The target is a LuxR family transcriptional regulator from Raineyella, possibly a single domain of it: MANPNVHDMARNLTEKAASEDAGRASHTLYGGHDKALRQTLIVLQEGQELAAHESPGEATLLVLEGRVRVSAGDGEWEGADGDLVPMPPSRHSVAALSDVVMLLTVVK

The starting design was a 94-residue minibinder: GLSEAERREIARIARDFFKAVLSKREIRRILRERESLSADEFHNLLEDVYYGALAAGKSGEATESFQRVLYSDLSADPAVIELFVEALREAAAQ

The predicted pose of the binder on its target:
Amino acid sequence: MANPNVHDMARNLTEKAASEDAGRASHTLYGGHDKALRQTLIVLQEGQELAAHESPGEATLLVLEGRVRVSAGDGEWEGADGDLVPMPPSRHSVAALSDVVMLLTVVK
Amino acid sequence: GLSEAERREIARIARDFFKAVLSKREIRRILRERESLSADEFHNLLEDVYYGALAAGKSGEATESFQRVLYSDLSADPAVIELFVEALREAAAQ
Repeated sequence: MANPNVHDMARNLTEKAASEDAGRASHTLYGGHDKALRQTLIVLQEGQELAAHESPGEATLLVLEGRVRVSAGDGEWEGADGDLVPMPPSRHSVAALSDVVMLLTVVK
Repeated sequence: GLSEAERREIARIARDFFKAVLSKREIRRILRERESLSADEFHNLLEDVYYGALAAGKSGEATESFQRVLYSDLSADPAVIELFVEALREAAAQ
């Protein structure tokens, strides 16, 4: 099995988001029905967001490109290119402050 | 394994979610892809559907309930994969 390349996948998802998917696309690079760990690559164009939700487990968001704002309760955190942002356990949303590529890691 | 009550509840939750977030065209595409995907790959595809729903602003009760099933230990049972497939077929029929 060839190892997925995050940069290649980000390019493909960015093209898909622009052409078919209303400025958004995602692809799970690692996971499975009986695995605890999953990693999902998510692309959002500027102004898009992941609507408020609780994570399925412990989670971090690695910002590969661009800028995001994570909002939860009465707090906000920003992340930019190269930042690893811990996700709060409470309900939160993720807003794209620019076009973004981000890798979400969840342990359920 | 899964009880009959658990099977019915999982099927209902999945059907409600798929109806809420997928068009019939998208459901038919997913059902075609299922034929060439392993159980793990299909589960990953459904995780992508879940995150797509969040990105589309669809974060209500149906989405939250589906997340709990999708990421539960119950989904390790291969019978749950078949319940998801049937729920997709039912959602496309309505």

The site on the target combined a strand surface with the loops around it. The strands offered polar side chains (Thr28, Arg38, Thr40) and nonpolar ones (Ile42, Leu50, Leu104, Val106). One loop ran from Gly31 to Lys35, another from Ala51 to Pro56, and Arg24, Arg91 and Lys108 added positive charge. The binder met this surface mainly with its third and fourth helices and the loop after the fourth.

All structures and binding effects described here were predicted by computation, and none was measured. Each trial edited the baseline, the best design up to that point, and was compared with it.

## Trial 1: Tyr71 to Glu

Binder Tyr71, in the fourth helix, was changed to Glu. The tyrosine had rested against target Arg38, Pro56 and Lys108, with a backbone hydrogen bond to Lys108. The variant was expected to bind about as well as the baseline and was not kept.

Glu71 formed salt bridges with Arg38 and Lys108 and still touched Pro56. Charge pairing may have made up for the lost ring without exceeding it.

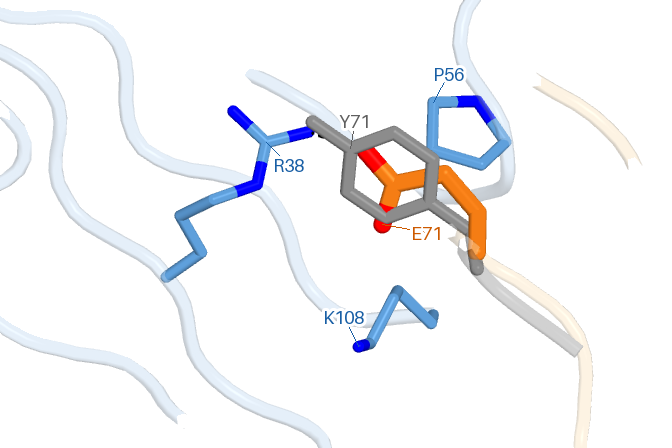
Tyr71 to Glu beside target Arg38, Pro56 and Lys108, with the old side chain in gray, the new one in orange and the target's residues in blue. In every panel, a dashed line is a polar contact in that particular model; the discussion ignores those that don't recur across predictions.

## Trial 2: Ser75 to Ala

In the loop after the fourth helix, binder Ser75 became Ala. The serine had hydrogen-bonded to target His33 through its backbone. This design was expected to be a stronger binder, and it became the baseline.

Ala75 only grazed His33 in this model, so the contacts did not explain the gain. An effect on the loop's preferred shape was one possibility.

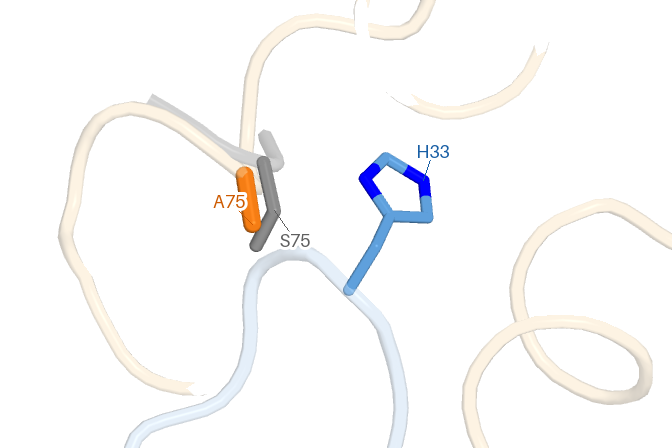
Ser75 to Ala near target His33.

## Trial 3: Glu47 to Gln

Binder Glu47, in the third helix, had formed a salt bridge with target Arg38 and was replaced by Gln. The prediction was for stronger binding, and the edit was carried forward.

Gln47 hydrogen-bonded to target Thr28, Arg38 and Thr40. Binder Leu70 also gained a backbone hydrogen bond to Arg38, and Tyr71 reached target Val106. An amide can both donate and accept hydrogen bonds, and it costs less to remove from water than a carboxylate. That probably suited this cluster of polar strand residues better than a charge did.

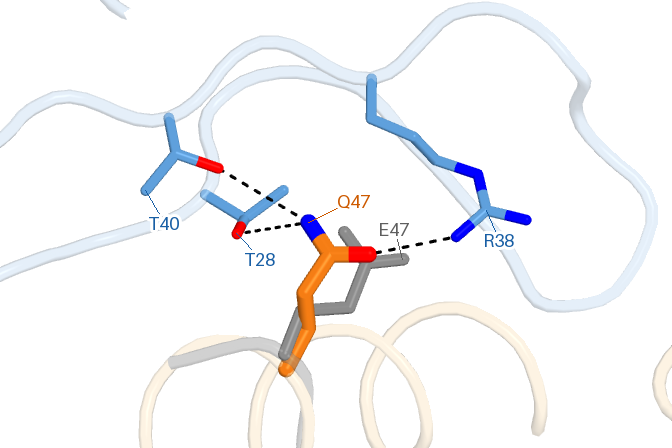
Glu47 to Gln among target Thr28, Arg38 and Thr40.

## Trial 4: Pro78 to Leu

Binder Pro78, in the fifth helix, lay against target His33 and was exchanged for Leu. Expected binding was essentially unchanged, so proline stayed.

Leu78 leaned on the same histidine. The larger side chain apparently found nothing more to engage.

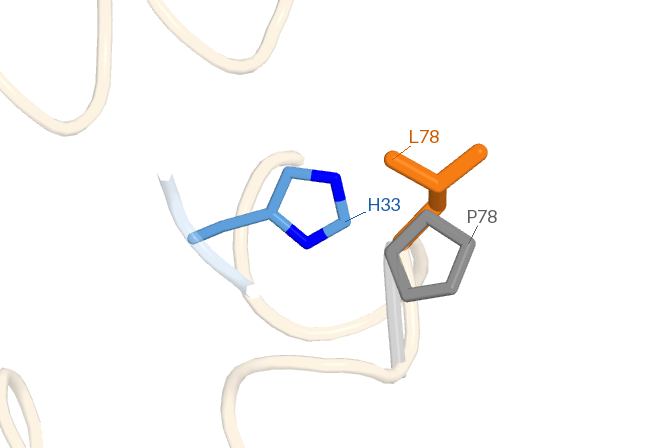
Pro78 to Leu next to target His33.

## Trial 5: Gln47 to Ala

Binder Gln47, hydrogen-bonded to target Thr28, Arg38 and Thr40, was shortened to Ala. The result was expected to be a far weaker binder and was discarded.

Ala47 touched Arg38 but could make none of those bonds, and the backbone bond from binder Leu70 to Arg38 disappeared too. This suggested that the advantage of Gln over Glu came from what the amide supplied, since simply removing the charge was not enough.

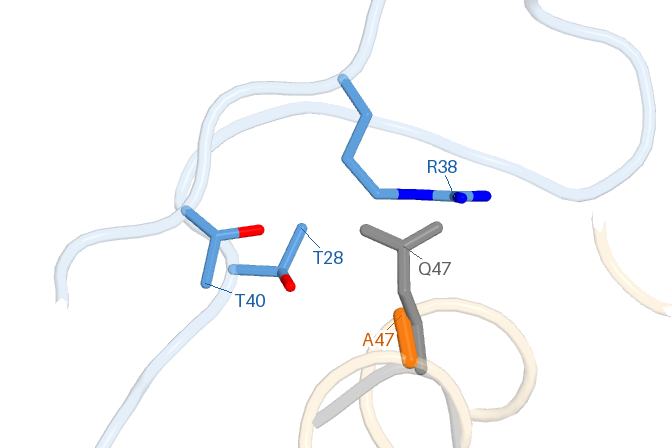
Gln47 to Ala with target Thr28, Arg38 and Thr40.

## Trial 6: Positions 64, 67, 71 and 76

The binder received four edits: Glu64 to Arg, Gln67 to Phe, Tyr71 to Ser and Ala76 to Ser. Glu64 had paired with target Arg91, while Gln67 had bonded to the backbone of Glu54 and touched Pro56. Tyr71 had covered Arg38, Pro56, Val106 and Lys108, and Ala76 had met His33 and Asp34. Predicted binding fell sharply, and none of the edits was kept.

Arg64 put a positive charge beside Arg91, Phe67 lost the bond to Glu54, and Ser71 no longer reached Arg38 or Val106. Ser76 stayed against His33 and Asp34. Charge repulsion and lost contacts along the fourth helix were all plausible causes, but their shares could not be separated.

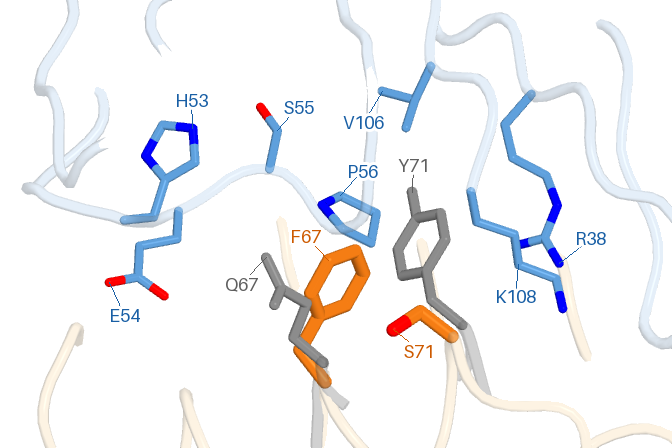
Tyr71 to Ser and Gln67 to Phe, with target Arg38, His53 to Pro56, Val106 and Lys108.

## Trial 7: Positions 47, 52, 57 and 76

This trial combined Gln47 to Gly, Gly52 to Ser, Gly57 to Ser and Ala76 to Arg in the binder. Gln47 had bonded to target Thr28, Arg38 and Thr40, and Ala76 had sat against His33 and Asp34. Gly52 had only brushed Arg24 and Ser26, and Gly57 had brushed Ala51. A much weaker binder was expected, so the baseline stood.

Gly47 made no lasting contact, the serines remained marginal, and Arg76 added a bond to the backbone of Asp34. Given trial 5, losing the glutamine was a likely contributor, though the other edits may also have mattered.

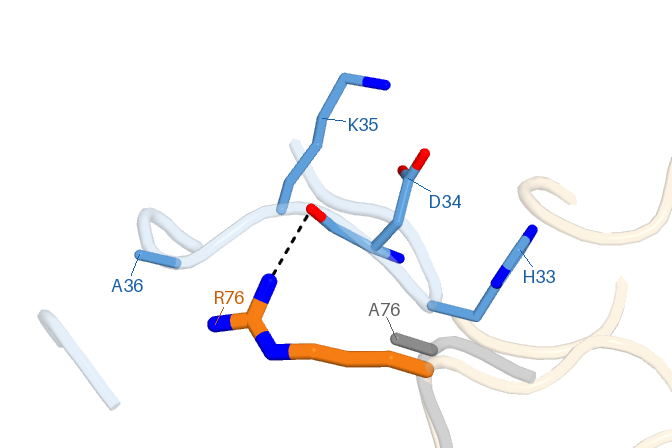
Ala76 to Arg beside target His33, Asp34, Lys35 and Ala36.

## Trial 8: Leu54 to Gln

Binder Leu54, in the third helix, was changed to Gln. It had nestled against target Leu50 and His53, and its backbone had hydrogen-bonded to that of Ala51. The variant was expected to be a weaker binder and was dropped.

Gln54 kept the backbone pairing and added hydrogen bonds to Ala51 and His53, but lost contact with Leu50. Exposed polar groups already bond well to water, so the new bonds probably did not repay the lost nonpolar contact.

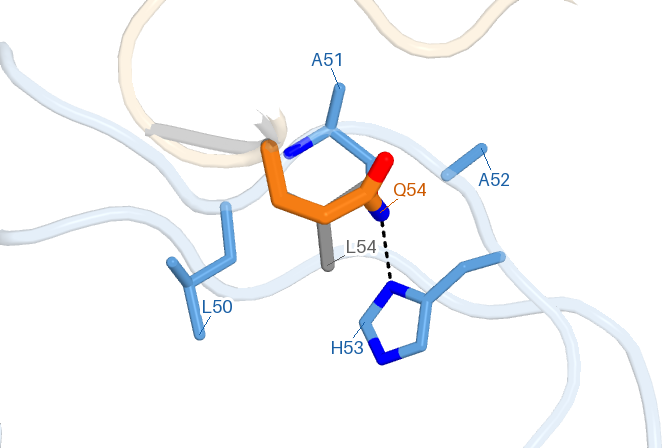
Leu54 to Gln with target Leu50, Ala51, Ala52 and His53.

## Trial 9: Gln67 to Asp

Asp replaced binder Gln67, whose side chain had bonded to the backbone of target Glu54 and rested on Pro56. The expected loss of binding was large, and glutamine was retained.

Asp67 lost that bond and scarcely reached Pro56. Farther away, binder Gln47 lost its bonds to target Thr28 and Thr40. Asp was probably too short, and its charge may have been unwelcome near Glu54. The Phe tried here in trial 6 had also lacked the bond, consistent with a need for a long polar side chain.

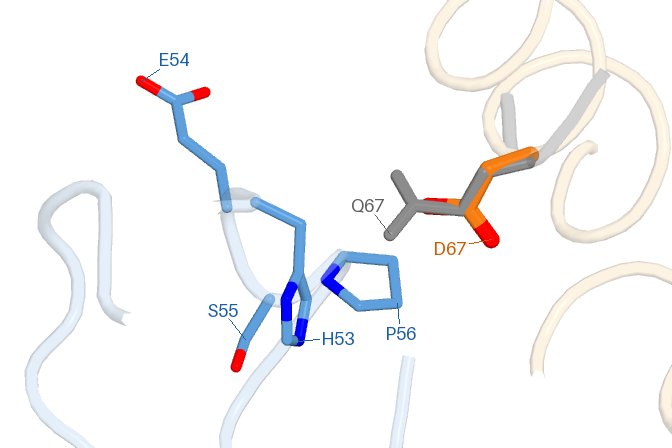
Gln67 to Asp near target His53, Glu54, Ser55 and Pro56.

## Trial 10: Positions 44, 47, 55 and 76

The binder edits were Asn44 to Thr, Gln47 to Ser, Ala55 to Asp and Ala76 to Asn. Asn44 had touched target Thr28 and bonded to the backbones of Gly31 and Gly32, and Gln47 had linked Thr28, Arg38 and Thr40. Ala55 had lain against Arg24, and Ala76 against His33 and Asp34. This combination was expected to bind far more weakly and was set aside.

The binder could not be placed reliably on the target, so no new contacts could be read. Shortening position 47 fitted the earlier losses, but no individual edit could be blamed.

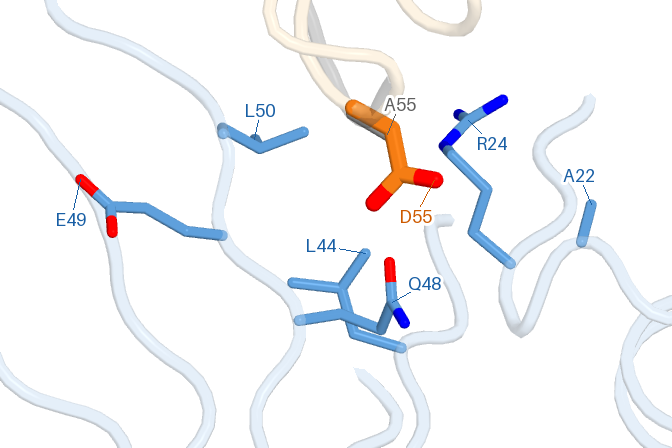
Ala55 to Asp, with target residues including Arg24, Leu44, Glu49 and Leu50.

## Trial 11: Gly52 to Asp

Binder Gly52, in the third helix and at the fringe of target Arg24 and Ser26, became Asp. The design was expected to be neither a stronger nor a weaker binder, and glycine remained.

Asp52 bonded to Arg24 through its backbone and to Ser26 through its side chain. The cost of stripping water from the carboxylate may have cancelled the benefit.

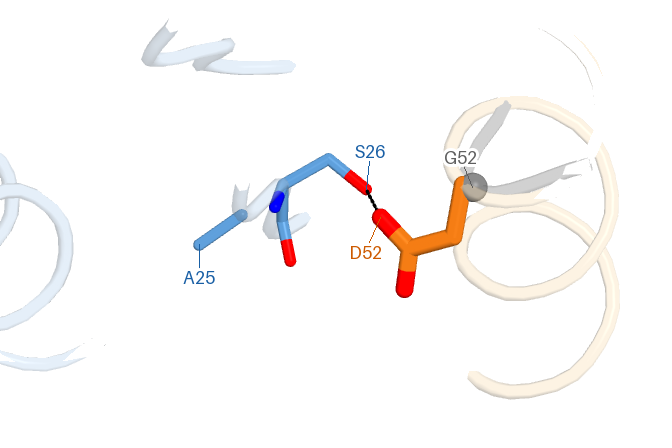
Gly52 to Asp beside target Ala25 and Ser26.

## Trial 12: Leu54 to Trp

Binder Leu54, which touched target Leu50 and His53 and paired its backbone with Ala51, was enlarged to Trp. A far weaker binder was predicted, and leucine stayed.

Trp54 contacted all of those residues and hydrogen-bonded to Ala51 and His53. However, the backbone-to-backbone pairing was gone, as was a backbone bond from binder Asp48 to target Ser26. The bulky ring may have shifted the helix. Together with trial 8, this suggested a spot suited to a medium-sized nonpolar side chain.

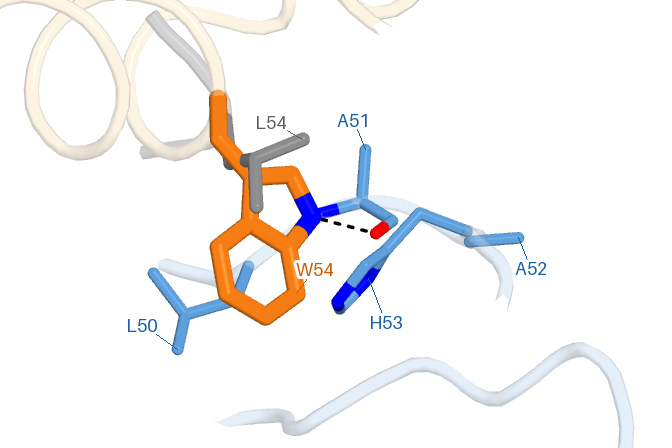
Leu54 to Trp with target Leu50, Ala51, Ala52 and His53.

## Trial 13: Ala76 to Ser

Binder Ala76, a loop residue that touched target Asp34 and made a backbone bond to His33, was changed to Ser. Predicted binding held about level, and the edit was not adopted.

Ser76 made the same contacts, so its hydroxyl seemed to add little. This also made the serine an unlikely main cause of the loss in trial 6.

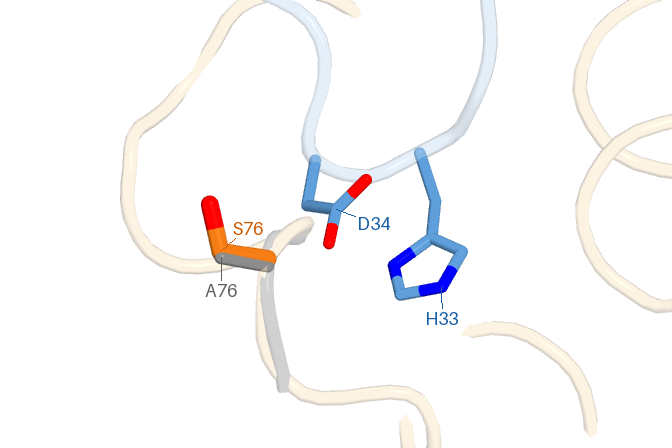
Ala76 to Ser next to target His33 and Asp34.

## Trial 14: Positions 39, 43, 64 and 84

Here the binder took Ala39 to Asp, His43 to Phe, Glu64 to Asp and Phe84 to Leu. In the third helix, Ala39 had skimmed target His33, and His43 had lain over Gly32 and His33. Glu64 had formed a salt bridge with Arg91, while Phe84, in the fifth helix, had made no consistent target contact. The design was expected to be a stronger binder, and all four edits entered the baseline.

Each new residue largely repeated its predecessor's contacts, and binder Ile81 now touched His33. A nonpolar ring at position 43 may have suited the Gly32 and His33 surface, or the edits may have settled the binder's fold. No variant isolated the source of the gain.

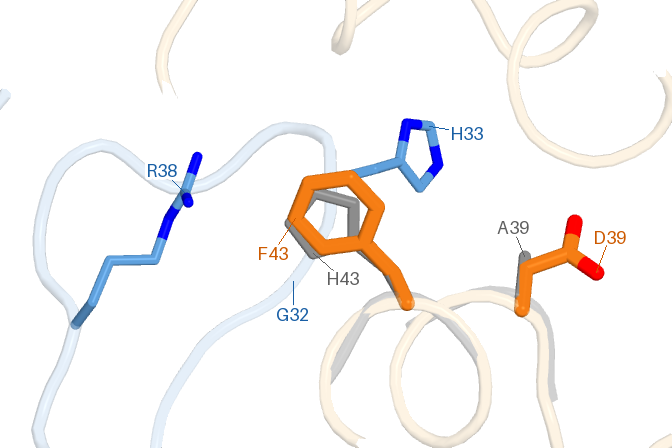
His43 to Phe and Ala39 to Asp, with target Gly32, His33 and Arg38.

## Trial 15: Leu70 to Phe

Binder Leu70, in the fourth helix, bonded to target Arg38 through its backbone and was replaced by Phe. Weaker binding was expected, so the edit was rejected.

Phe70 kept that bond and gained nothing, while binder Asp48 lost some contact with target Ser26. The contacts explained little, although the larger ring may have disturbed how the binder's helices fitted together.

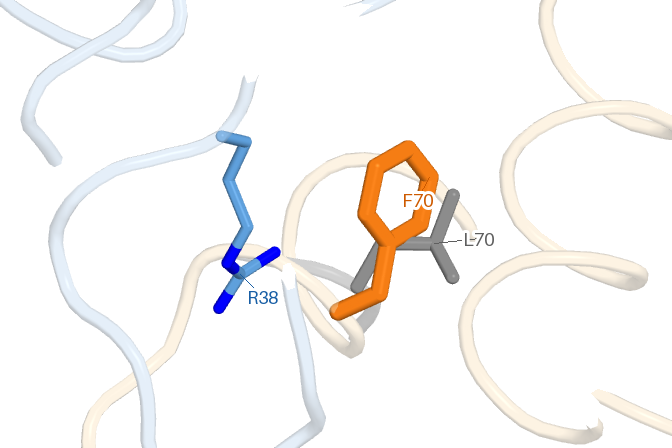
Leu70 to Phe near target Arg38.

## Trial 16: Asp40 to Asn

Binder Asp40, in the third helix, became Asn. It had touched target Gly32, bonded to the backbone of His33 and formed a salt bridge with Lys35, while sitting near the negative Asp34. The prediction showed no appreciable change, and Asp was kept.

Asn40 preserved the Gly32 and His33 contacts, gave up the salt bridge and hydrogen-bonded to Asp34. Removing the charge probably relieved a repulsion and sacrificed an attraction of similar worth.

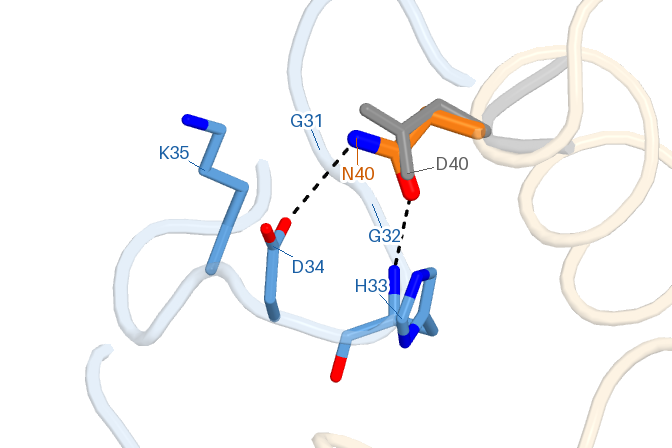
Asp40 to Asn along the target loop from Gly31 to Lys35.

## Trial 17: Asp48 to Gly

Binder Asp48, in the third helix, was reduced to Gly. It had lain along target Ser26, His27 and Thr28, bonding to both the backbone and the side chain of Thr28. The variant was expected to be a weaker binder and was not carried forward.

Gly48 retained only a backbone bond to Ser26, and binder Asp40 lost its bond to target His33. The missing grip on Thr28 was the likely cause, perhaps compounded by glycine's tendency to loosen helices.

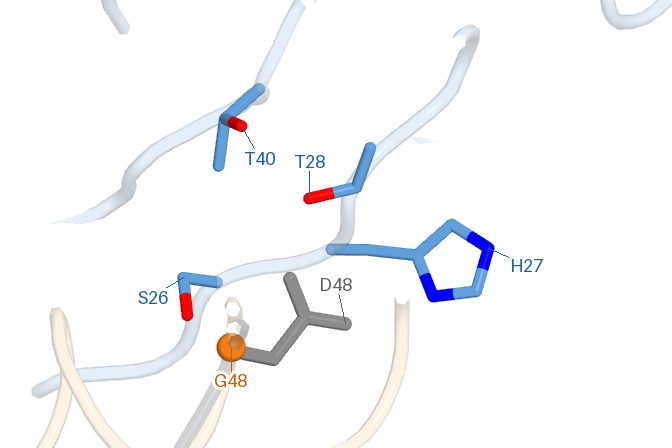
Asp48 to Gly with target Ser26, His27, Thr28 and Thr40.

## The final design

The best design overall came from trial 14: GLSEAERREIARIARDFFKAVLSKREIRRILRERESLSDDEFFNLLQDVYYGALAAGKSGEATDSFQRVLYSDLAADPAVIELLVEALREAAAQ

It carried Ala39 to Asp, His43 to Phe, Glu47 to Gln, Glu64 to Asp, Ser75 to Ala and Phe84 to Leu. It was expected to be a far stronger binder than the starting design, and its interface was modelled with confidence.

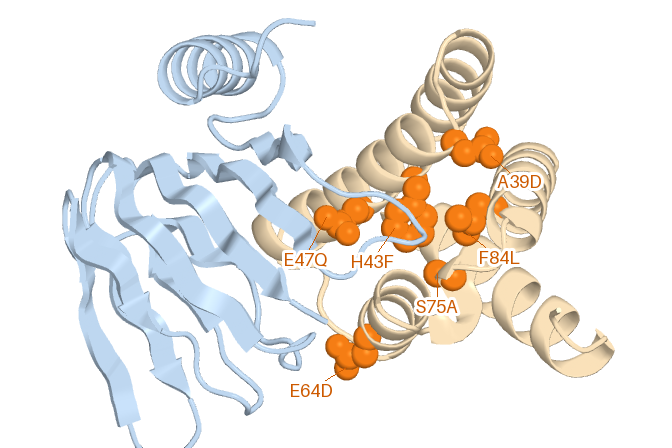
The final complex, with the target in pale blue, the binder in pale orange and the side chains that differ from the start as orange spheres.

## What this target wants

Along the binder's third helix, the predictions favored Gln47 bridging target Thr28, Arg38 and Thr40, Asp48 holding Thr28, and Leu54 fitting against Leu50 and His53. Binder Asn44 bonded to the target's Gly32 backbone and Tyr51 covered Ile42 and Leu104, though neither was tested alone.

In the fourth helix, they favored Gln67 reaching the backbone of target Glu54, and Leu over Phe at position 70. Position 71 accepted Tyr or Glu beside target Arg38 and Lys108. The final design also paired Asp64 with target Arg91 and Asp73 with Lys108. Around target His33, Ala was preferred to Ser at binder position 75, and Phe43 belonged to a favorable group of edits. Positions 40, 76 and 78, like position 52 near target Ser26, tolerated the single edits tried.

The predictions argued against shortening binder residues 47, 48 or 67, against a polar or very bulky residue at 54 and, less certainly, against a positive charge facing target Arg91. Extra hydrogen bonds alone did not reliably improve predicted binding, which seemed to depend more on side chains whose length and chemistry matched their patch of the target.